# Fitting an antibody Fv to IscX

The starting design is an antibody Fv that sits across helices and loops of its target, the Fe-S assembly protein IscX.

Target sequence: MSLFWDDTYEIAAALIQSHPEQDPLEVPFTTLHKWITELAEFDDDPNSASEAKLEAIQMAWYEEATG

Starting design: VH: EVQLVESGGGLVQPGGSLRLSCAASGFTISSAYMNWVRQAPGKGLEWVGEISLKSVKGTTHYAESVKGRFTISRDDSKNSLYLQMNSLKTEDTAVYYCARIQFGYFGDSSPYYGMSPWGQGTTVTVSS VL: DIVMTQTPLSLSVTPGQPASISCKSSQSLLFIEGISLLNWVLQKPGQSPQRLIYEASNRASGVPDRFSGSGSGTDFTLKISRVEAEDVGVYYCMQNLTRVTFGQGTKLEIK

Computed backbone of the complex, before any changes:
Amino acid sequence: MSLFWDDTYEIAAALIQSHPEQDPLEVPFTTLHKWITELAEFDDDPNSASEAKLEAIQMAWYEEATG
Amino acid sequence: EVQLVESGGGLVQPGGSLRLSCAASGFTISSAYMNWVRQAPGKGLEWVGEISLKSVKGTTHYAESVKGRFTISRDDSKNSLYLQMNSLKTEDTAVYYCARIQFGYFGDSSPYYGMSPWGQGTTVTVSS
Amino acid sequence: DIVMTQTPLSLSVTPGQPASISCKSSQSLLFIEGISLLNWVLQKPGQSPQRLIYEASNRASGVPDRFSGSGSGTDFTLKISRVEAEDVGVYYCMQNLTRVTFGQGTKLEIK
């Protein structure tokens, strides 16, 4: 299953699996961007990140990790 | 034109408090990672802390040497960054700079490098 | 934290001669697409730091072409092809992949 930038919650779930001890709000956007493009199923343009997409993913990751 | 102007430095006794300000123009500080960096007399640059984007809760991180004593905040209506320094020690004596030095991400565009020019700094002297 | 190590820490150069400064990081600074998030700043005497190089090799606006950066991953070099009197100051490498860290600085003086 391929992951694209707009797959906000699916990316968040993958980040929980790959970084289970990480506090999501401690991750700088540069590191977050890198980690998303390194997910095994990531299949979008690595350069098509945006502030809005990274914000949505980080907040989804935070909500899933704490809820 | 992007500009950062620090203010609020001065002479303070050990154990005292001081609040530094950084006025930003030419960009919106709530949409950028902002940093405080200091330089003790005759020493190199030392990162003090950062505040993340407003949209992701404005989470702050600090160097171990200042954690628990310093607090970074911003006021979006004034486009300004602050450093509240409490329980000051003589080793906190330095010139303090605010800085934008992370990659910029604006809107839905691809990321780009947007390091701002550094300001002039503001001098804090902690002395008995 | 990523430790940034500069060599040499001090450099004395005859005007018109080249200079070279090394910076090594304790961890890879590779971002995406082969880009390394390594920066060089210059602090001239009595001044605040100024932008010099970003993404390891790109000159910031207004920086003369005698300055060049190279390297990738963990090993980086700043070169000045012909040192001029205005180049005196302290040069710092700095990474912005994670929480920002600086090298110790390299002081450049004219002989």

Heavy-chain loops gather around target Phe29, Glu51 and Glu55, while light-chain loops cover target Thr30, His33 and Lys34. Numbering is sequential along each chain. All structures and binding changes are computed predictions rather than measurements.

## Trial 1: heavy-chain Ser31Gly + Thr59Val

Ser31 in CDR-H1 grazes target Glu51, and Thr59 in CDR-H2 rests on target Leu25. Is this pair neutral for predicted binding?

Yes, roughly, so the start remains the working design. Gly31 and Val59 keep the same partners, and valine resembles threonine in shape. Contacts gained elsewhere bring no evident benefit.

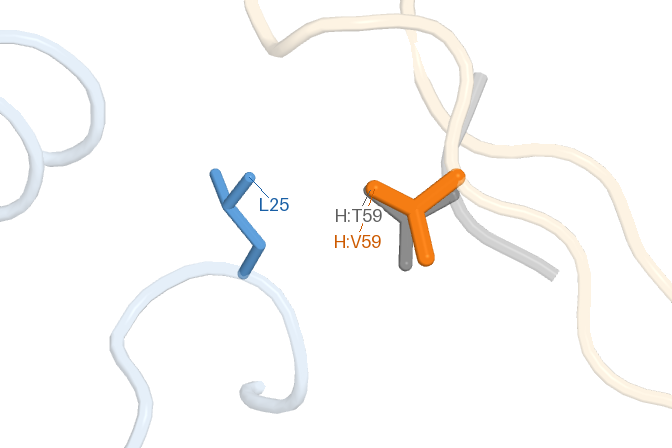
Heavy-chain Thr59Val beside target Leu25, with the old side chain gray, the new one orange and the target blue. The close-ups each come from a single predicted structure, whose polar contacts are dashed; the text follows the consensus of the predictions, so the two can differ.

## Trial 2: heavy-chain Ser31Asp + light-chain Glu33Asn

Ser31 skims target Glu51, while Glu33 in CDR-L1 lies against target Pro46. True or false: this pair weakens predicted binding.

False; it barely shifts, and the pair is dropped. Asp31 still skims Glu51. Asn33 hydrogen-bonds to target Asn47, while light-chain Ile32 loses Pro46. The mutations may each be neutral here, or may cancel.

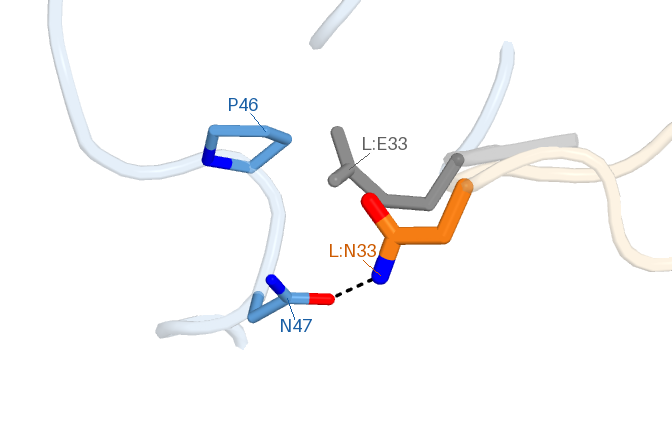
Light-chain Glu33Asn with target Pro46 and Asn47.

## Trial 3: heavy-chain Ser55Thr + Ser110Val

Ser55 in CDR-H2 hydrogen-bonds to target Glu55, and Ser110 in CDR-H3 brushes target Ala49. Does the pair favor binding or disfavor it?

The prediction disfavors it, and it is discarded. The complex cannot be modelled reliably, leaving the new contacts unknown. Branched side chains may crowd places that suit serine, but neither mutation can be singled out.

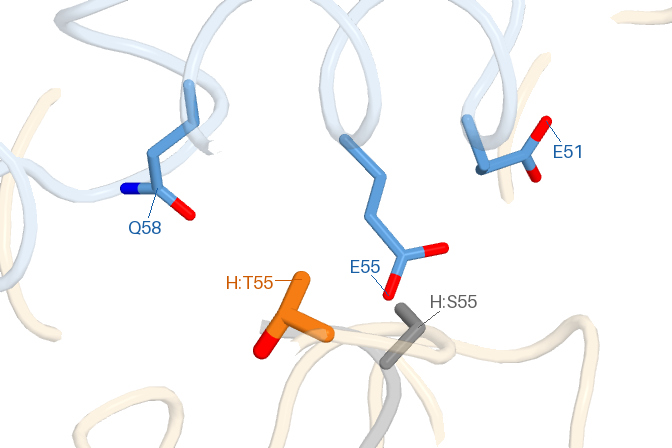
Heavy-chain Ser55Thr with target Glu51, Glu55 and Gln58.

## Trial 4: light-chain Ile32Met

Ile32 in CDR-L1 nestles among target His33, Thr37, Pro46 and Asn47. With methionine as the only difference, would binding stay the same?

No, predicted binding falls sharply, so isoleucine stays. No dependable placement emerges. Compact, branched isoleucine probably fits this patch better than long, flexible methionine.

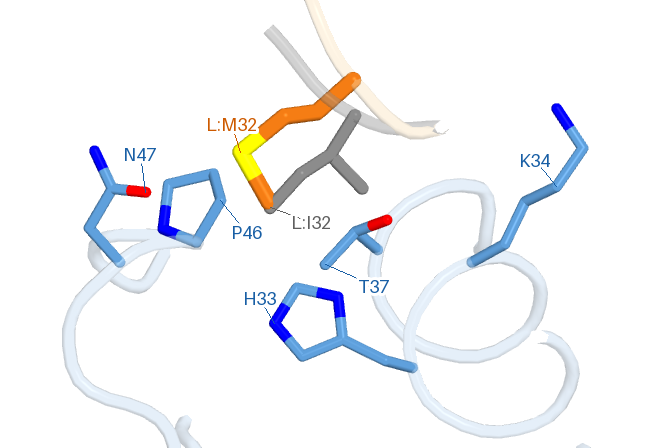
Light-chain Ile32Met with target His33, Lys34, Thr37, Pro46 and Asn47.

## Trial 5: heavy-chain Lys57Arg + light-chain Arg99Trp

Lys57 in CDR-H2 touches target Leu25 and Met59, and Arg99 in CDR-L3 forms a salt bridge with target Glu26. Is the pair neutral?

No, it is predicted to help, and both mutations join the working design. Arg57 keeps only Met59, while Trp99 spreads over target Glu26, Val27 and Pro28. Light-chain Thr98 gains a hydrogen bond to target Thr31. The broad indole ring may repay the lost salt bridge, though either mutation could be responsible.

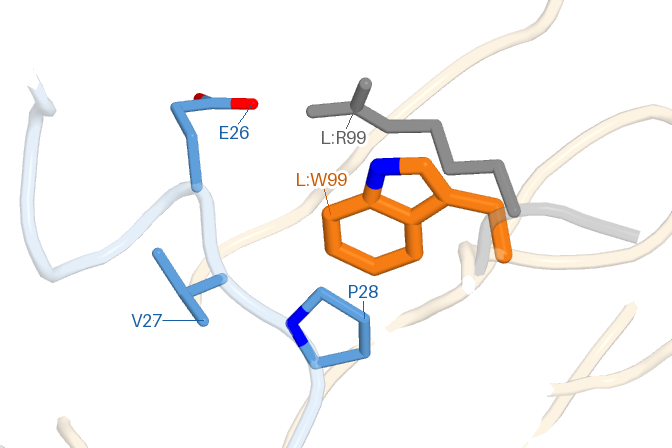
Light-chain Arg99Trp with target Glu26, Val27 and Pro28.

## Trial 6: light-chain Glu33Asn

Glu33 still leans on target Pro46. True or false: this mutation alone makes a weaker binder.

False; predicted binding strengthens, and Asn33 is kept. It again hydrogen-bonds to target Asn47, and light-chain Trp99 gains a bond to the backbone of target Glu26. A short, neutral amide may suit this loop better than a carboxylate. In trial 2, heavy-chain Asp31 or the different background may have masked the benefit.

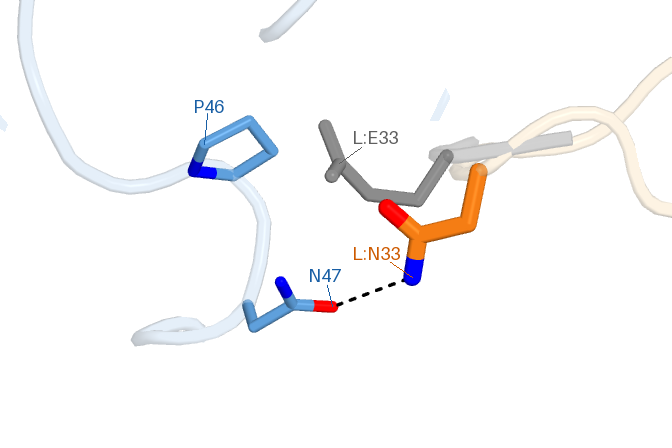
Light-chain Glu33Asn beside target Pro46 and Asn47.

## Trial 7: heavy-chain Ser52Arg

Ser52 in CDR-H2 has no lasting contact with the target. Does arginine favor binding or disfavor it?

It disfavors predicted binding, so serine stays. Arg52 reaches target Phe29 and hydrogen-bonds to target Gln58 and the Val27 backbone. These gains do not explain the decline; burying a bulky, charged group may cost more than they return.

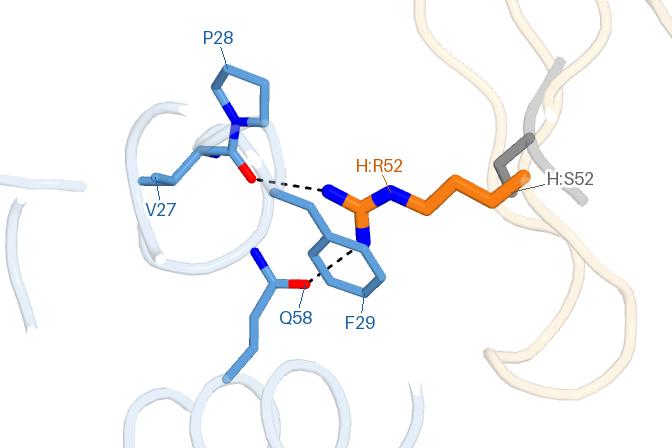
Heavy-chain Ser52Arg with target Val27, Pro28, Phe29 and Gln58.

## Trial 8: heavy-chain Pro111Leu + light-chain Asn96Leu

Pro111 in CDR-H3 lacks a regular target partner, and Asn96 in CDR-L3 grazes target Thr30. With only these differences, would binding hold steady?

No, it is predicted to decrease, and neither is kept. Leu111 meets target Asn47, and the Leu96 backbone bonds to Thr30. However, the binder shifts, parting heavy-chain Val56 from target Phe29 and Glu51 and loosening heavy-chain Tyr105 from target His33. Either lost proline rigidity or the hydrophobic Leu96 could reshape the loops.

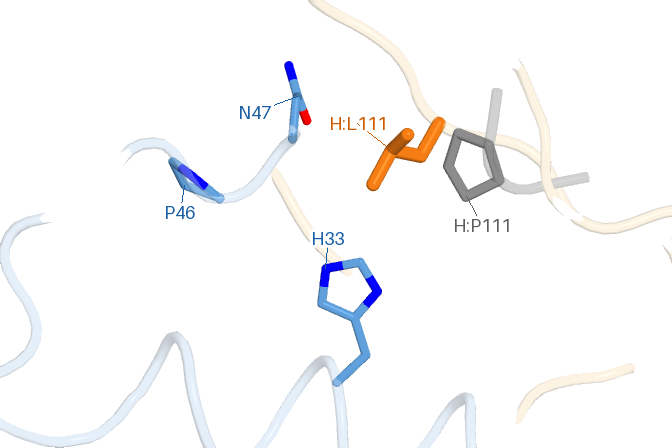
Heavy-chain Pro111Leu with target His33, Pro46 and Asn47, the old binder overlaid on the new pose.

## Trial 9: heavy-chain Gly104Thr + Ser109Gly

In CDR-H3, Gly104 brushes target Glu51, while Ser109 makes no consistent target contact. Is this a neutral change?

No, predicted binding improves greatly, and both mutations are carried forward. Thr104 still only brushes Glu51, and Gly109 skims target Asn47 and Ala49, too little to explain the gain. Perhaps threonine steadies the loop or glycine permits a better turn.

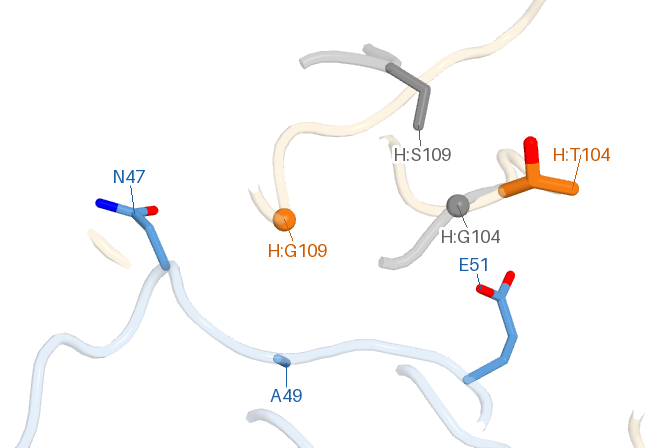
Heavy-chain Gly104Thr + Ser109Gly with target Asn47, Ala49 and Glu51, the old binder overlaid on the new pose.

## Trial 10: heavy-chain Gly109Ala + light-chain Thr98Ile

Gly109 lightly meets target Asn47 and Ala49, and Thr98 in CDR-L3 hydrogen-bonds to target Thr31. True or false: the pair weakens binding.

True, and the predicted loss is large, so both are rejected. Ala109 loses its light contacts, and Ile98, lacking a hydroxyl, only grazes target Pro28 and Thr31. The heavy-chain turn may need glycine, or isoleucine may fit poorly.

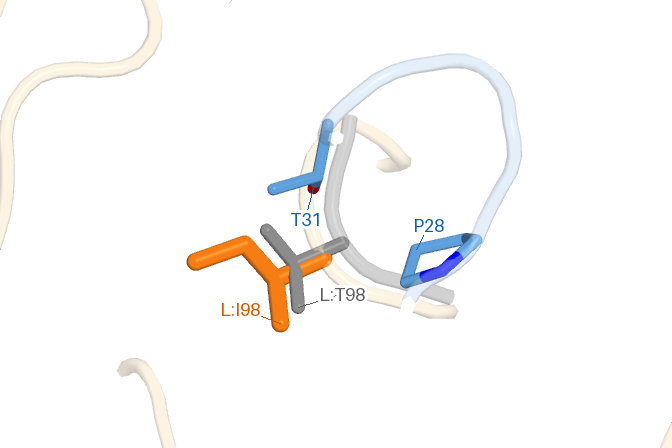
Light-chain Thr98Ile with target Pro28 and Thr31.

## Trial 11: heavy-chain Tyr105Asn + light-chain Thr98His

Tyr105 in CDR-H3 lies against target His33, Ala49, Ser50, Glu51 and Leu54, while Thr98 bonds to target Thr31. Does the pair favor binding or disfavor it?

It disfavors computed binding and is dropped. Asn105 holds no stable target contact, whereas His98 keeps the Thr31 bond and adds target Pro28. Losing the aromatic ring seems the likelier cause, though this pair cannot establish that.

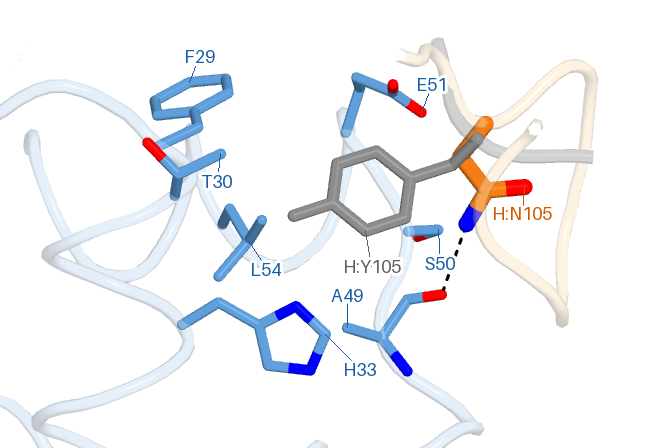
Heavy-chain Tyr105Asn with target residues including His33, Glu51 and Leu54.

## Trial 12: light-chain Asn96Phe

Asn96 scarcely reaches target Thr30. If phenylalanine were the only difference, would binding remain the same?

No, it is predicted to drop steeply, so asparagine stays. The Phe96 backbone bonds to Thr30 and light-chain Ile32 regains target Pro46, neither of which explains the loss. Together with trial 8, this suggests that larger hydrophobic residues here disturb loop packing.

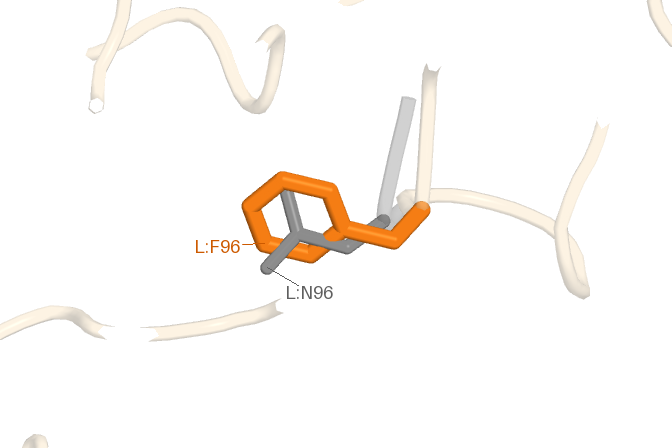
Light-chain Asn96Phe, with no target residue near enough to draw.

## Trial 13: light-chain Thr98Met

Thr98 hydrogen-bonds to target Thr31. Is methionine a neutral replacement?

Yes, predicted binding is about level, and the working design keeps threonine. Met98 settles against target Pro28 and Thr31. Packing can apparently replace the hydrogen bond, whereas Ile98 offered little of either.

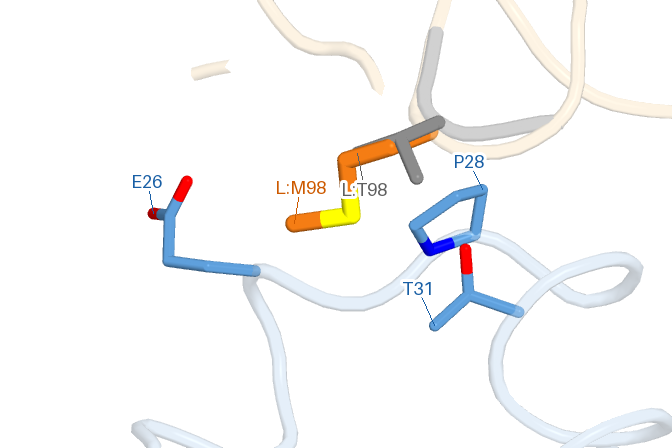
Light-chain Thr98Met with target Glu26, Pro28 and Thr31.

## Trial 14: heavy-chain Tyr33Leu + light-chain Phe31Trp

Tyr33 in CDR-H1 now skims target Phe29 and Glu51, and Phe31 in CDR-L1 rests on target Thr30 and His33. True or false: this pair makes a weaker binder.

True, it is predicted to be much weaker, and neither mutation stays. Leu33 has no lasting target contact. Trp31 keeps His33 but trades packing against Thr30 for a bond to its backbone, and light-chain Leu97 loses target Lys34. Removing one ring or enlarging the other may unsettle the fit.

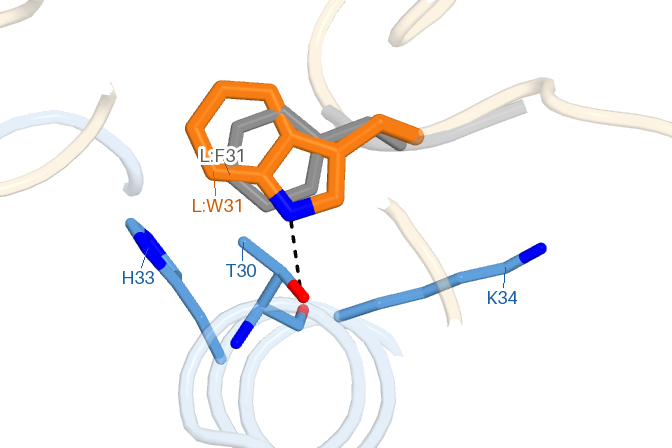
Light-chain Phe31Trp with target Thr30, His33 and Lys34.

## Trial 15: heavy-chain Tyr105Asn

Besides its broad packing, Tyr105 hydrogen-bonds to target His33 and, through its backbone, to target Glu51. Does asparagine alone favor binding or disfavor it?

It strongly disfavors predicted binding, so tyrosine stays. Asn105 disengages, and heavy-chain Phe106 meets target Glu51 and Leu54 without making up the loss. Asparagine is probably too small to span this surface. The milder decline in trial 11 hints that light-chain His98 partly compensates.

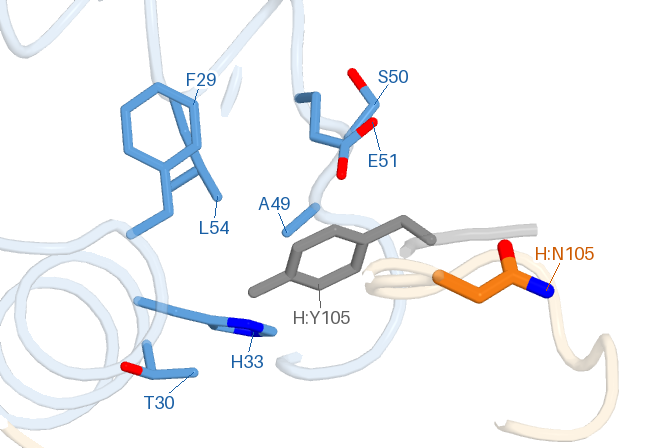
Heavy-chain Tyr105Asn with target residues including His33, Ala49, Ser50, Glu51 and Leu54.

## The final design and what IscX wants

The best design comes from trial 9 and is predicted to bind far better than the start. It carries heavy-chain Lys57Arg + Gly104Thr + Ser109Gly and light-chain Glu33Asn + Arg99Trp.

Final design: VH: EVQLVESGGGLVQPGGSLRLSCAASGFTISSAYMNWVRQAPGKGLEWVGEISLKSVRGTTHYAESVKGRFTISRDDSKNSLYLQMNSLKTEDTAVYYCARIQFTYFGDGSPYYGMSPWGQGTTVTVSS VL: DIVMTQTPLSLSVTPGQPASISCKSSQSLLFINGISLLNWVLQKPGQSPQRLIYEASNRASGVPDRFSGSGSGTDFTLKISRVEAEDVGVYYCMQNLTWVTFGQGTKLEIK

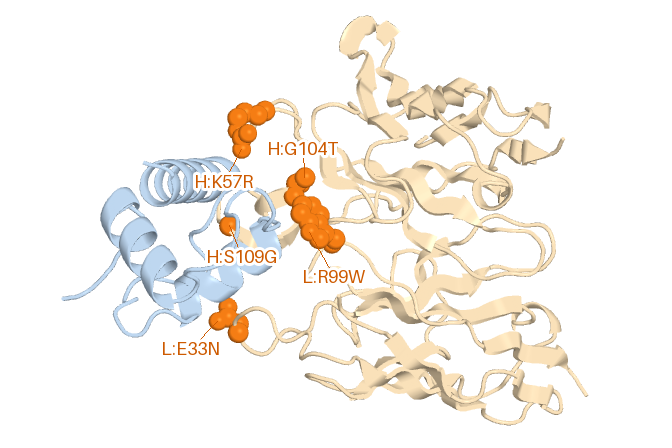
The final complex, with the target pale blue, the binder pale orange and the mutated side chains as orange spheres.

On the heavy chain, the predictions favor aromatic Tyr105 spanning target His33 and Ala49 to Leu54, in a loop containing the Thr104 and Gly109 pair. Hydrophobic Val56 covers target Phe29, and positively charged Arg57 now forms a salt bridge with target Glu55.

On the light chain, they favor Phe31 and branched Ile32 against target His33, the Asn33 amide at target Asn47, and broad Trp99 over target Val27 and Pro28. Leu97 bonds through its backbone to target Thr30 and Thr31, and position 98 accepts threonine or methionine.

They disfavor arginine at heavy-chain 52, asparagine at heavy-chain 105, methionine at light-chain 32 and hydrophobic bulk at light-chain 96. Added hydrogen bonds alone are a poor guide, since several variants gain them while predicted binding falls.